How a minibinder grips a scorpion protein, worked through one mutant at a time

Target, inducible metalloproteinase inhibitor protein-like, from the scorpion genus Centruroides: MKLLIKSQLLLIFFVFIEGKPANVSVCSDPNEEFRLTGCEKQCSENIPEHCNGPRCMCKWDFARKGKKCVALKDCVRQFCTDPNAKFNSASGGERLCMSYGGIVYFDSFVPIPSCDCKPGYLHNCSLYNKCITEKECKNRMENPIKCF
Starting binder, a 94-residue minibinder: MTERERRRARVVEDMRSIFRRIRRRFDYLLTEEGRELLEETGKFLRVRFDYGGKSAVYPFPVPPSTFNFDPEELEAFYERMVRAFADFFLENVL

Predicted starting complex, target first:
């Protein structure tokens, strides 16, 4: 109860405070916000993160491309080039094949842009734009690979 | 280093990599919209593992609606989840 009450009060106050955005004139890109800590997505293959605050960082649904913040969905679409994958602007889940052939499924009610592998395929480790067959994944049980 | 220790180390690295991917969905909770959705629905992330005919569902710790969303606290929370995630997998799936 104390934790729930504290969080609800903080959410109400932080929502009101956060309704006044970090000074946009302080950050050079309107899709940026100043952060003391946290991570910024990069618009490059596999959407890596840089967690080197404090600084102006791209908002959560944007990614850094040069000096600009571009929409994350456009960035993901750009790198969704595997013929066995299809861009999904609001993905609710993914299937990944681990280095030893285990399969991780996760479902979430937090949709994000994703490069989804088509039926019969799995993400190669945690790579965004690489899909492998279920057969190749099973083969890893006998011939493990090294994921990054 | 034994083969068992090598396998464990590889499993831990896999789980870190997977967790970084899961973390992207948690970034949505840094937004007003994401917090409202979590409060409205109470819905959670499900993670399931399949390996060699064995299957287990990880009881993924739900970020509570009372979670302060301070980036430093989030980072500490993520680190704890990576450790628990790997331990769960090694105990229940492998």
């Amino acid at each position: 109860m104390k934790l729930l009450i504290k969080s609800q009060l903080l959410l109400i106050f932080f929502v009101f405070i956060e309704g006044k955005p970090a000074n946009v004139s302080v950050c050079s890109d309107p899709n940026e916000e100043f952060r003391l800590t946290g991570c910024e997505k990069q618009c490059s293959e596999n959407i890596p993160e840089h967690c080197n605050g404090p600084r102006c960082m791209c908002k959560w649904d944007f990614a850094r491309k040069g000096k600009k913040c571009v929409a994350l969905k456009d960035c993901v679409r750009q790198f969704c080039t595997d013929p066995n994958a299809k861009f999904n602007s609001a993905s609710g889940g993914e299937r990944l094949c681990m280095s030893y052939g285990g399969i991780v499924y996760f479902d979430s009610f937090v949709p994000i842009p994703s490069c989804d592998c088509k039926p019969g395929y799995l993400h190669n480790c945690s790579l965004y734009n690489k899909c492998i067959t279920e057969k190749e994944c099973k083969n890893r049980m006998e011939n493990p690979i090294k994921c990054f | 280093m034994t083969e068992r220790e090598r396998r464990r180390a590889r499993v831990v690295e896999d789980m870190r990599s997977i967790f970084r991917r899961i973390r992207r969905r948690f970034d949505y909770l840094l937004t007003e919209e994401g917090r409202e959705l979590l409060e409205e629905t109470g819905k959670f992330l499900r993670v399931r593992f399949d390996y060699g005919g064995k299957s287990a569902v990880y009881p993924f710790p739900v970020p509570p609606s009372t979670f302060n969303f301070d980036p430093e606290e989030l980072e500490a929370f993520y680190e704890r989840m990576v450790r628990a995630f790997a331990d769960f997998f090694l105990e229940n799936v492998l």

Every structure here is computed, and every outcome is a predicted shift in binding that nobody has measured.

Look first at the site. The target offers a strand region from E94 to F106, with the loop D107 to P113 beside it. Around these lie acidic E45, E49 and E94, basic K41, and the rings of W60, Y100, Y105, F106 and F109. The binder lays its first helix, R10 to Y28, across this surface, and its first strand pairs backbone to backbone with the target's I103, Y105 and D107. Each mutant below is compared with the working design, which at the outset is the starting binder.

Problem: Take R46→L and R48→W, on the binder's first strand. R46 pairs through its backbone with target D107; R48 does the same with Y105 and also lies against its ring. Does this pair of edits improve predicted binding to the target?

Solution: No, it is predicted to make binding worse. Both backbone hydrogen bonds survive, and W48 still covers Y105. Two positive charges are gone, but the contacts don't show why that should matter. The working design stays.

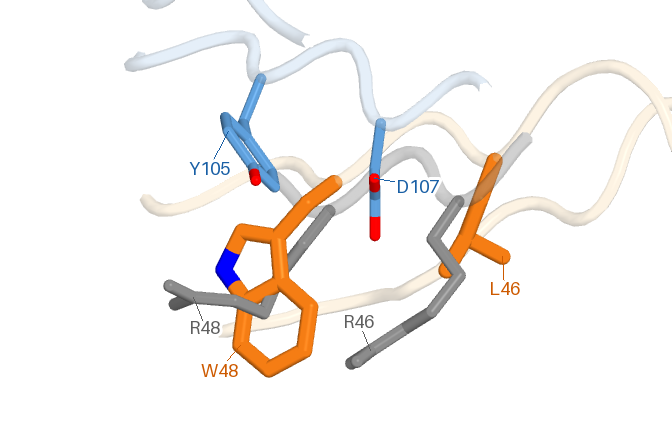
The edits R46→L and R48→W beside target Y105 and D107, with old side chains gray, new ones orange and target residues blue. The close-ups each come from a single predicted structure, whose polar contacts are dashed; the discussion ignores those that don't recur across predictions.

Problem: Now R35→H, L45→K and D50→I together. R35 has no steady target contact, L45 rests on F106 and S108, and D50 pairs through its backbone with I103 while touching Y105. After these edits, how well does this binder bind?

Solution: Probably about as well as before, so the working design stays. K45 now lies along D107, S108 and F109, while I50 keeps the backbone bond but leaves Y105. Perhaps lysine's long chain makes up for the lost leucine at this loop.

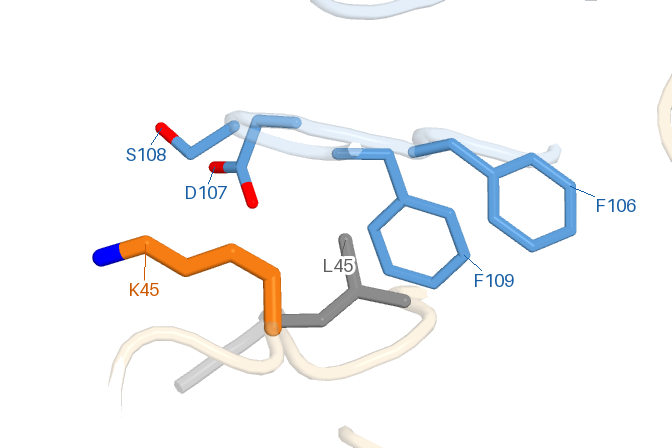
The edit L45→K near target F106, D107, S108 and F109.

Problem: Quick question: does L45→G, with T66→F, make the binder bind the target better? L45 again starts against F106 and S108; T66 has no steady contact.

Solution: No, predicted binding stays about the same, and the working design is kept. G45 only grazes D107 and S108, and F66 finds no partner. The likely reading is that little depends on the side chain at 45.

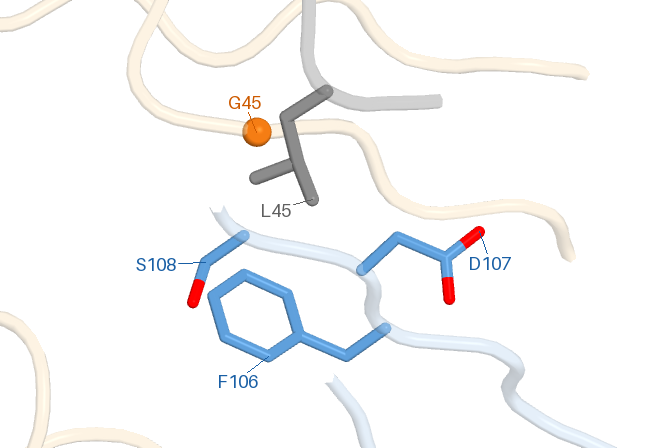
The edit L45→G near target F106, D107 and S108.

Problem: Consider S17→L, R25→F and D50→W. S17 hydrogen-bonds to S126. R25 forms a salt bridge with E94, hydrogen-bonds to S108 and to the backbone of S91 and V110, and lies over F106 and I112. D50 pairs with I103 and touches Y105. May I ask whether this mutant is predicted to bind less or more avidly than the working design?

Solution: Less avidly, so it is set aside. L17 reaches C147 and F148, and W50 keeps its backbone bond, but F25 only packs against S108, V110 and I112. An uncharged ring cannot pair with E94, which probably contributes, though three edits share the result.

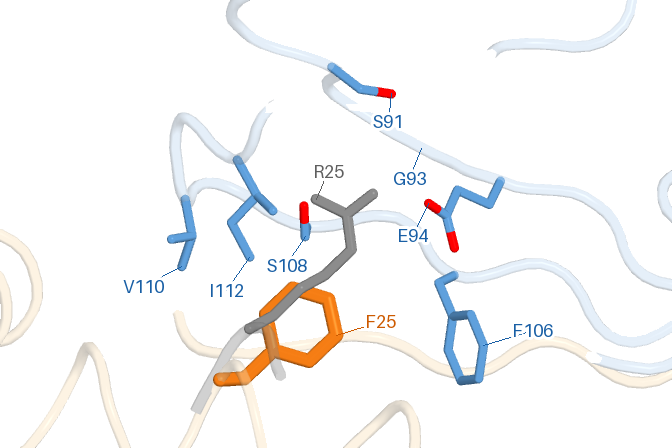
The edit R25→F among target S91, G93, E94, F106, S108, V110 and I112.

Problem: Could you give me your verdict on R21→S with F89→M: a predicted help, a hindrance, or neither? R21 forms a salt bridge with E94, hydrogen-bonds to the backbone of S126 and L127, and lies against L96, F106, H123 and Y128. F89 has no steady contact.

Solution: Neither, really, so the working design stands. S21 keeps only L127, by contact and by a hydrogen bond to its backbone; M89 touches nothing steadily. R25 still pairs with E94, which may soften the loss.

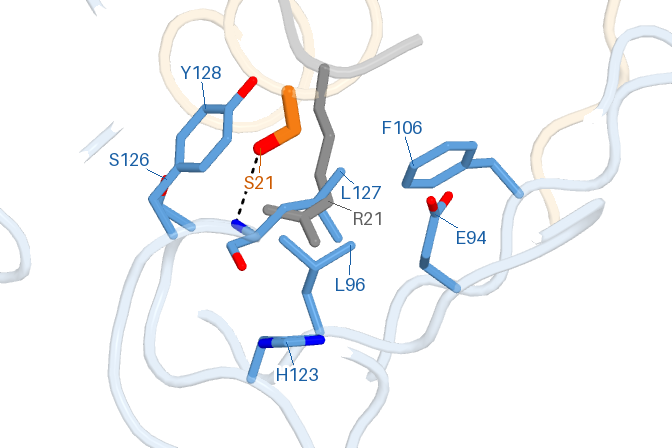
The edit R21→S near target E94, L96, F106, H123, S126, L127 and Y128.

Problem: Assume R21→Q and R23→W were introduced. R21 has the contacts just described, and R23 forms a salt bridge with E49. Is binding predicted to drop?

Solution: Yes, it is predicted to drop, and the mutant is not kept. Q21 holds S126 and the backbone of L127, much as S21 did, but W23 finds no steady partner. Losing the charge pair with E49 may be part of the cost.

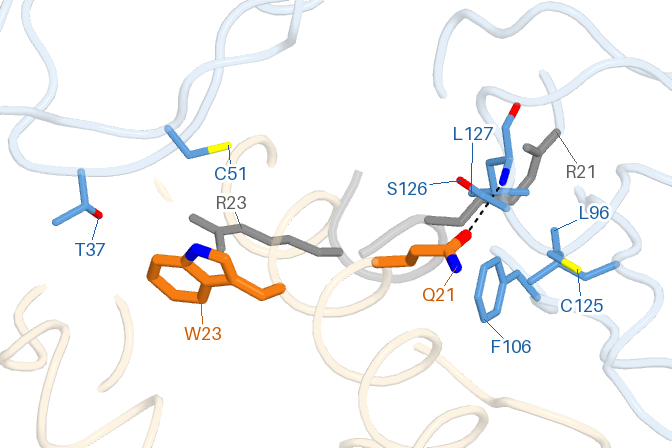
The edits R21→Q and R23→W, with target T37, C51, L96, F106, C125, S126 and L127.

Problem: Turn to the end of the first helix, with Y28→E and T31→D. Y28 lies against W60 and V110, and T31 against W60. Do these edits improve predicted binding?

Solution: No, they are predicted to make it far worse, and the working design is unchanged. The modelled pose shifts: E28 ends up against C39, while D31 stays by W60. An acid is probably a poor stand-in for a ring beside W60 and V110.

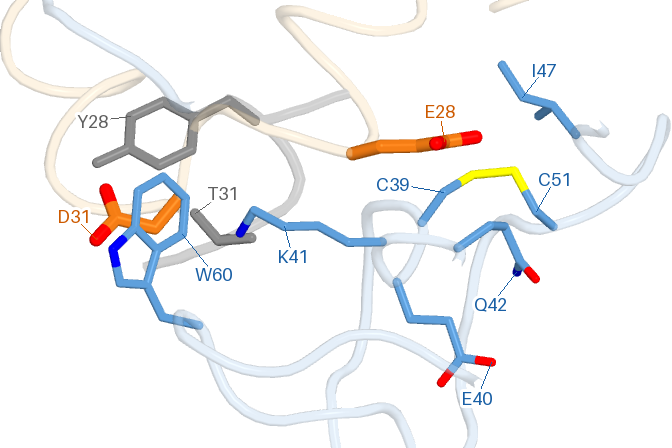
The edits Y28→E and T31→D near target C39, E40, K41, Q42, I47, C51 and W60, with the old binder laid onto the new pose.

Problem: Next come D14→E, K43→Q and D50→E. D14 hydrogen-bonds to S99, side chain and backbone, and touches M98. K43 rests on F109. D50 pairs through its backbone with I103 and touches Y105. How well does the binder bind afterwards?

Solution: Probably better than before, so this becomes the working design. E14 keeps its bonds to S99 and adds contact with F148; E50 keeps its backbone bond and adds a hydrogen bond to Y105. Q43 still meets F109. A longer acid with the same charge plausibly reaches more at 14 and 50.

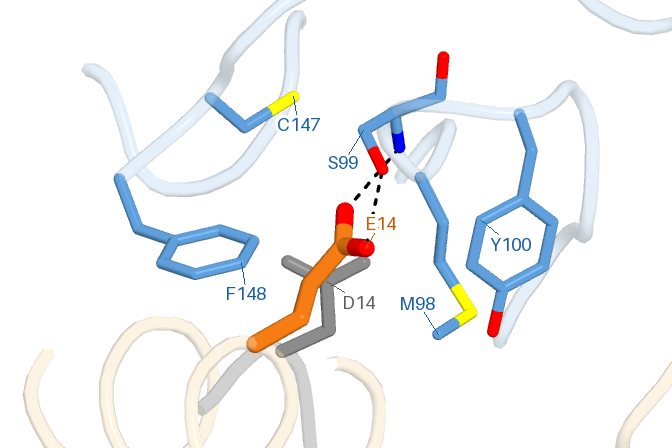
The edit D14→E near target M98, S99, Y100, C147 and F148.

Problem: Quick question: do Q43→N and D70→E, both in binder loops, make it bind better? Q43 rests on F109, and D70 lies at the fringe of T37.

Solution: Yes, predicted binding goes up, and both edits are carried forward. Yet neither new residue has a steady target contact. The pose shifts, bringing I22 to E94 and both R25 and F26 to F109. The contacts don't say how the edits cause this.

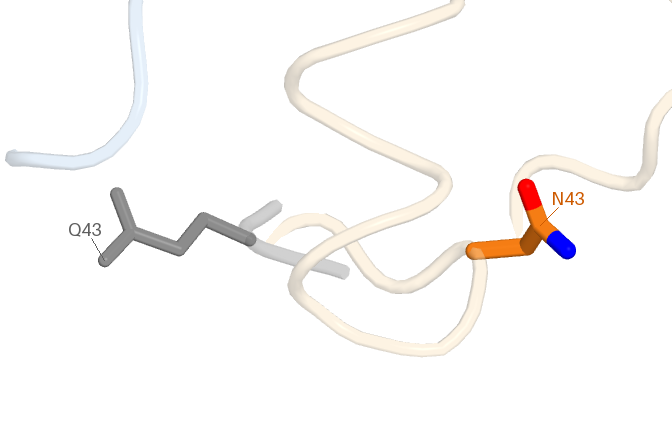
The edit Q43→N, with the old binder laid onto the new pose and no target residue close enough to be drawn.

Problem: The next mutant has E13→R, E50→D and F85→Y. In the working design E13 touches F148, E50 bonds to I103 by backbone and to Y105 by side chain, and F85 meets F106. Is it predicted to bind less or more avidly?

Solution: Less avidly, so the working design stays. R13 and Y85 lose their contacts, and D50 keeps I103 but no longer hydrogen-bonds to Y105. The shorter acid may fall short there, though the blame is shared.

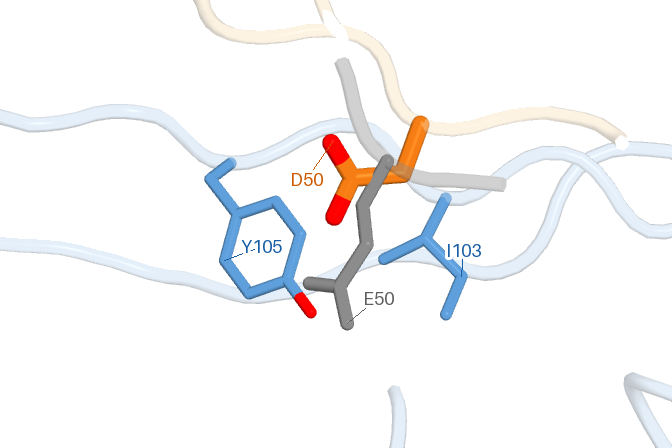
The edit E50→D beside target I103 and Y105.

Problem: What is your verdict on R24→Q, Y28→W and R48→I: a help, a hindrance, or neither? R24 now forms a salt bridge with E49 and touches I112, Y28 lies against C39 and K41, and R48 keeps its place at Y105.

Solution: A hindrance, by prediction, and the mutant is dropped. W28 gains W60, V110 and P111, and I48 keeps its backbone bond. Q24 touches K41 and hydrogen-bonds to the backbone of I47, but being neutral it cannot pair with E49, a likely part of the loss.

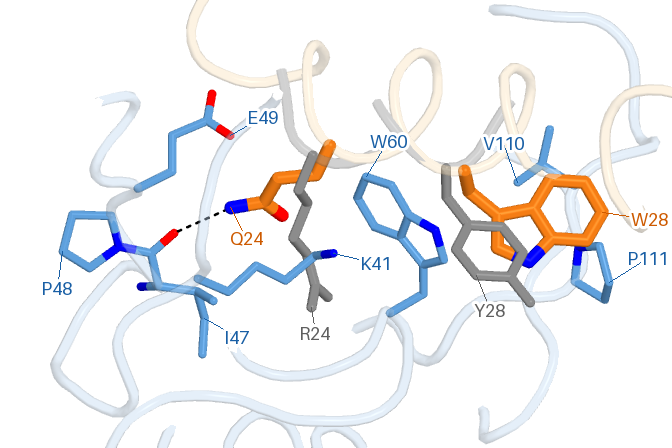
The edits R24→Q and Y28→W near target K41, I47, P48, E49, W60, V110 and P111, with the old binder laid onto the new pose.

Problem: Assume R10→E, R21→H and R48→S. R10 hydrogen-bonds to Y100; R21 forms a salt bridge with E94 and hydrogen-bonds to H123 and N129; R48 sits at Y105 as before. Is binding predicted to drop?

Solution: Yes, predicted to drop, so nothing is carried forward. E10 has no steady contact, H21 keeps only S126, and S48 still pairs with Y105. Lost polar contacts at 10 and 21 may matter, but R21→S was roughly neutral in the earlier design, so H21 can't be blamed alone.

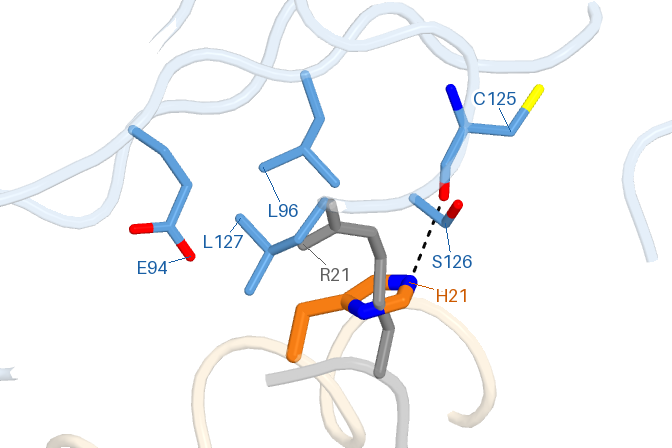
The edit R21→H near target E94, L96, C125, S126 and L127, with the old binder laid onto the new pose.

Problem: Do I22→M and R25→N improve predicted binding? I22 lies against E94, F106 and F109. R25 forms a salt bridge with E94, hydrogen-bonds to S91 and to the backbone of S91 and G93, and covers F109 and I112.

Solution: No, they are predicted to make it worse, and the working design remains. M22 keeps E94 and F106, while N25 touches only F109 and V110 as the pose shifts. Like F25 before it, N25 has no charge to offer E94, a probable factor.

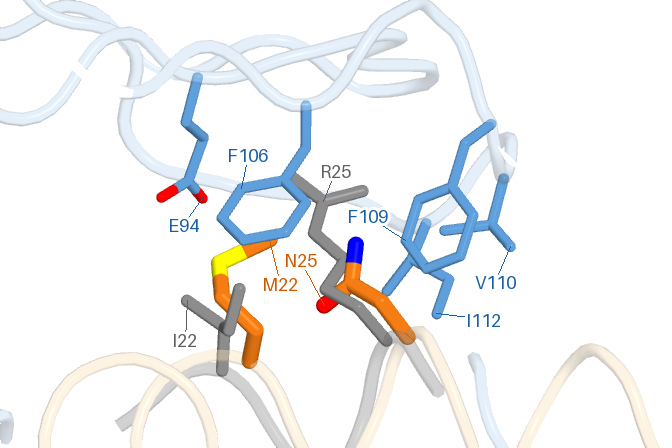
The edits I22→M and R25→N near target E94, F106, F109, V110 and I112, with the old binder laid onto the new pose.

Problem: Now E14→Q, I18→E and D27→E. E14 holds S99 and touches M98 and F148, I18 rests on L96, and D27 has no steady contact. How well does this mutant bind?

Solution: Probably far less well than before; it is rejected. Q14 keeps one bond to S99, and E27 pairs with K41 but sits near like-charged E49. E18 touches M98 and C125 and hydrogen-bonds to the backbone of S99. A charge in I18's greasy setting is a likely problem, though not an isolated one.

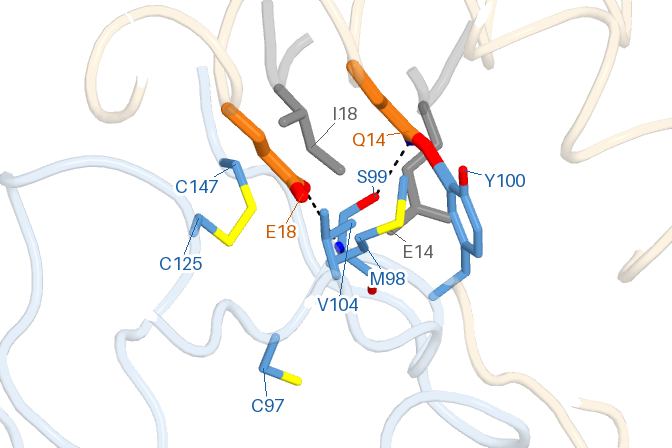
The edits E14→Q and I18→E among target C97, M98, S99, Y100, V104, C125 and C147.

Problem: Quick question: do R24→I, F49→N and F85→D make the binder bind better? R24 pairs with E49, F49 rests on V104, and F85 on F106.

Solution: No, it is predicted to bind worse, and the working design holds. I24 packs among K41, W60, L72 and I112, N49 only skims I103 and V104, and D85 touches nothing steadily. I24, like Q24, cannot pair with E49, which probably adds to the loss.

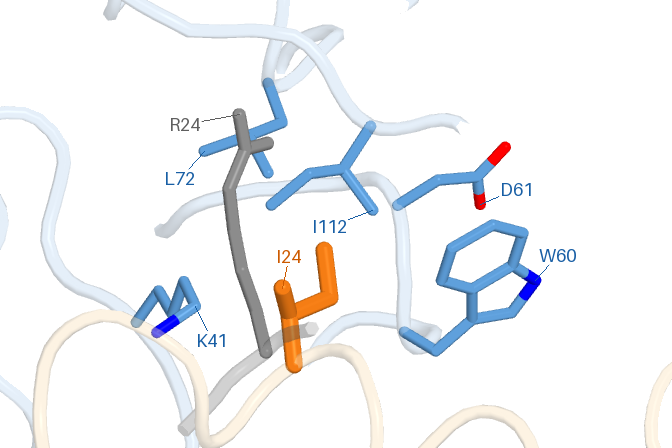
The edit R24→I near target K41, W60, D61, L72 and I112, with the old binder laid onto the new pose.

Problem: Back to the strand, with R48→Y and E50→D. R48 pairs with and covers Y105; E50 bonds to I103 and Y105. Less or more avid than the working design?

Solution: Far less avid, by prediction, so it is discarded. Y48 keeps its backbone bond and touches Y105 and D107. D50 keeps I103 but loses Y105 altogether, which may hurt. The contacts don't account for so large a fall.

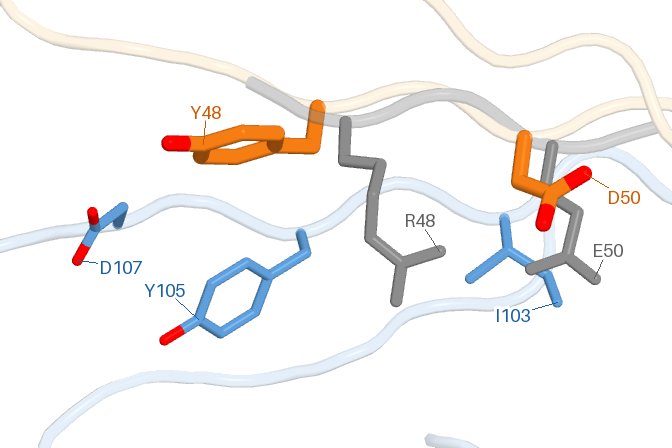
The edits R48→Y and E50→D beside target I103, Y105 and D107.

Problem: Finally, Y28→F and L37→I. Y28 lies against C39 and K41, and L37 against V110. A help, a hindrance, or neither?

Solution: A help, by prediction, and this becomes the working design. F28 touches C39, E40, K41, E49, V110 and I112, while I37 stays on V110. A ring without the polar hydroxyl may suit this pocket better, though L37→I came along with it.

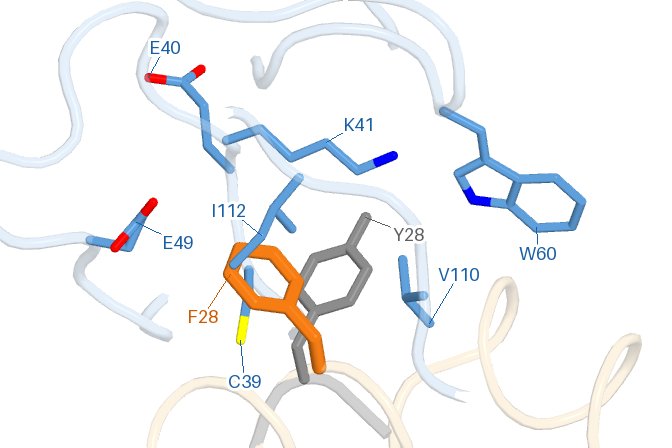
The edit Y28→F among target C39, E40, K41, E49, W60, V110 and I112.

The best design overall is this last one, predicted to bind far better than the start. It carries D14→E, Y28→F, L37→I, K43→N, D50→E and D70→E.
Final binder: MTERERRRARVVEEMRSIFRRIRRRFDFLLTEEGREILEETGNFLRVRFEYGGKSAVYPFPVPPSTFNFEPEELEAFYERMVRAFADFFLENVL

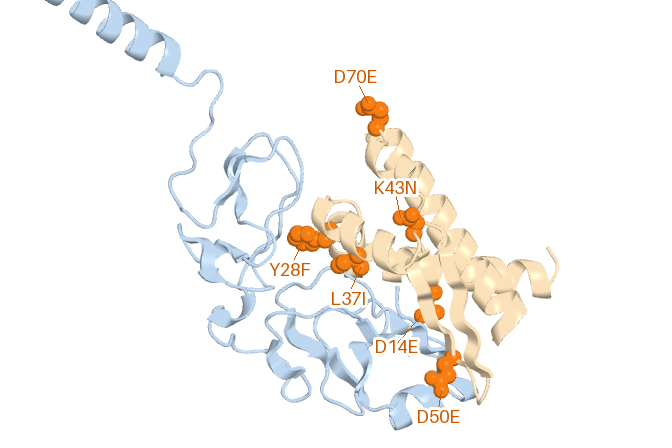
The whole final complex, target pale blue and binder pale orange, with the side chains that differ from the start as orange spheres.

So what does this target want? The predictions favor a first helix with arginines facing the target's acids: R25 for E94, and R24 for E45 and E49. Both uncharged replacements tried at each position came out worse, always in company. R21 is less certain, since one replacement was neutral and two were in losing mutants.

At 28 they favor an aromatic side chain, with phenylalanine the best seen; glutamate there was in a far worse mutant, and tryptophan in a worse one. At 18 a hydrophobic residue looks safer than a charge. At 14 and 50 glutamate is favored, reaching S99 and F148 from one and Y105 from the other. Returning 50 to aspartate accompanied a loss both times.

On the strand, keep R48: four different replacements all sat in losing mutants, even with the backbone bond intact, for reasons the contacts leave open. Keep F49 and F85 too, more tentatively, for V104 and F106. Position 45 seems forgiving, since lysine and glycine were both roughly neutral. Above all, avoid stripping positive charge from beside E49 and E94, or placing acids where the binder needs a ring or a greasy side chain.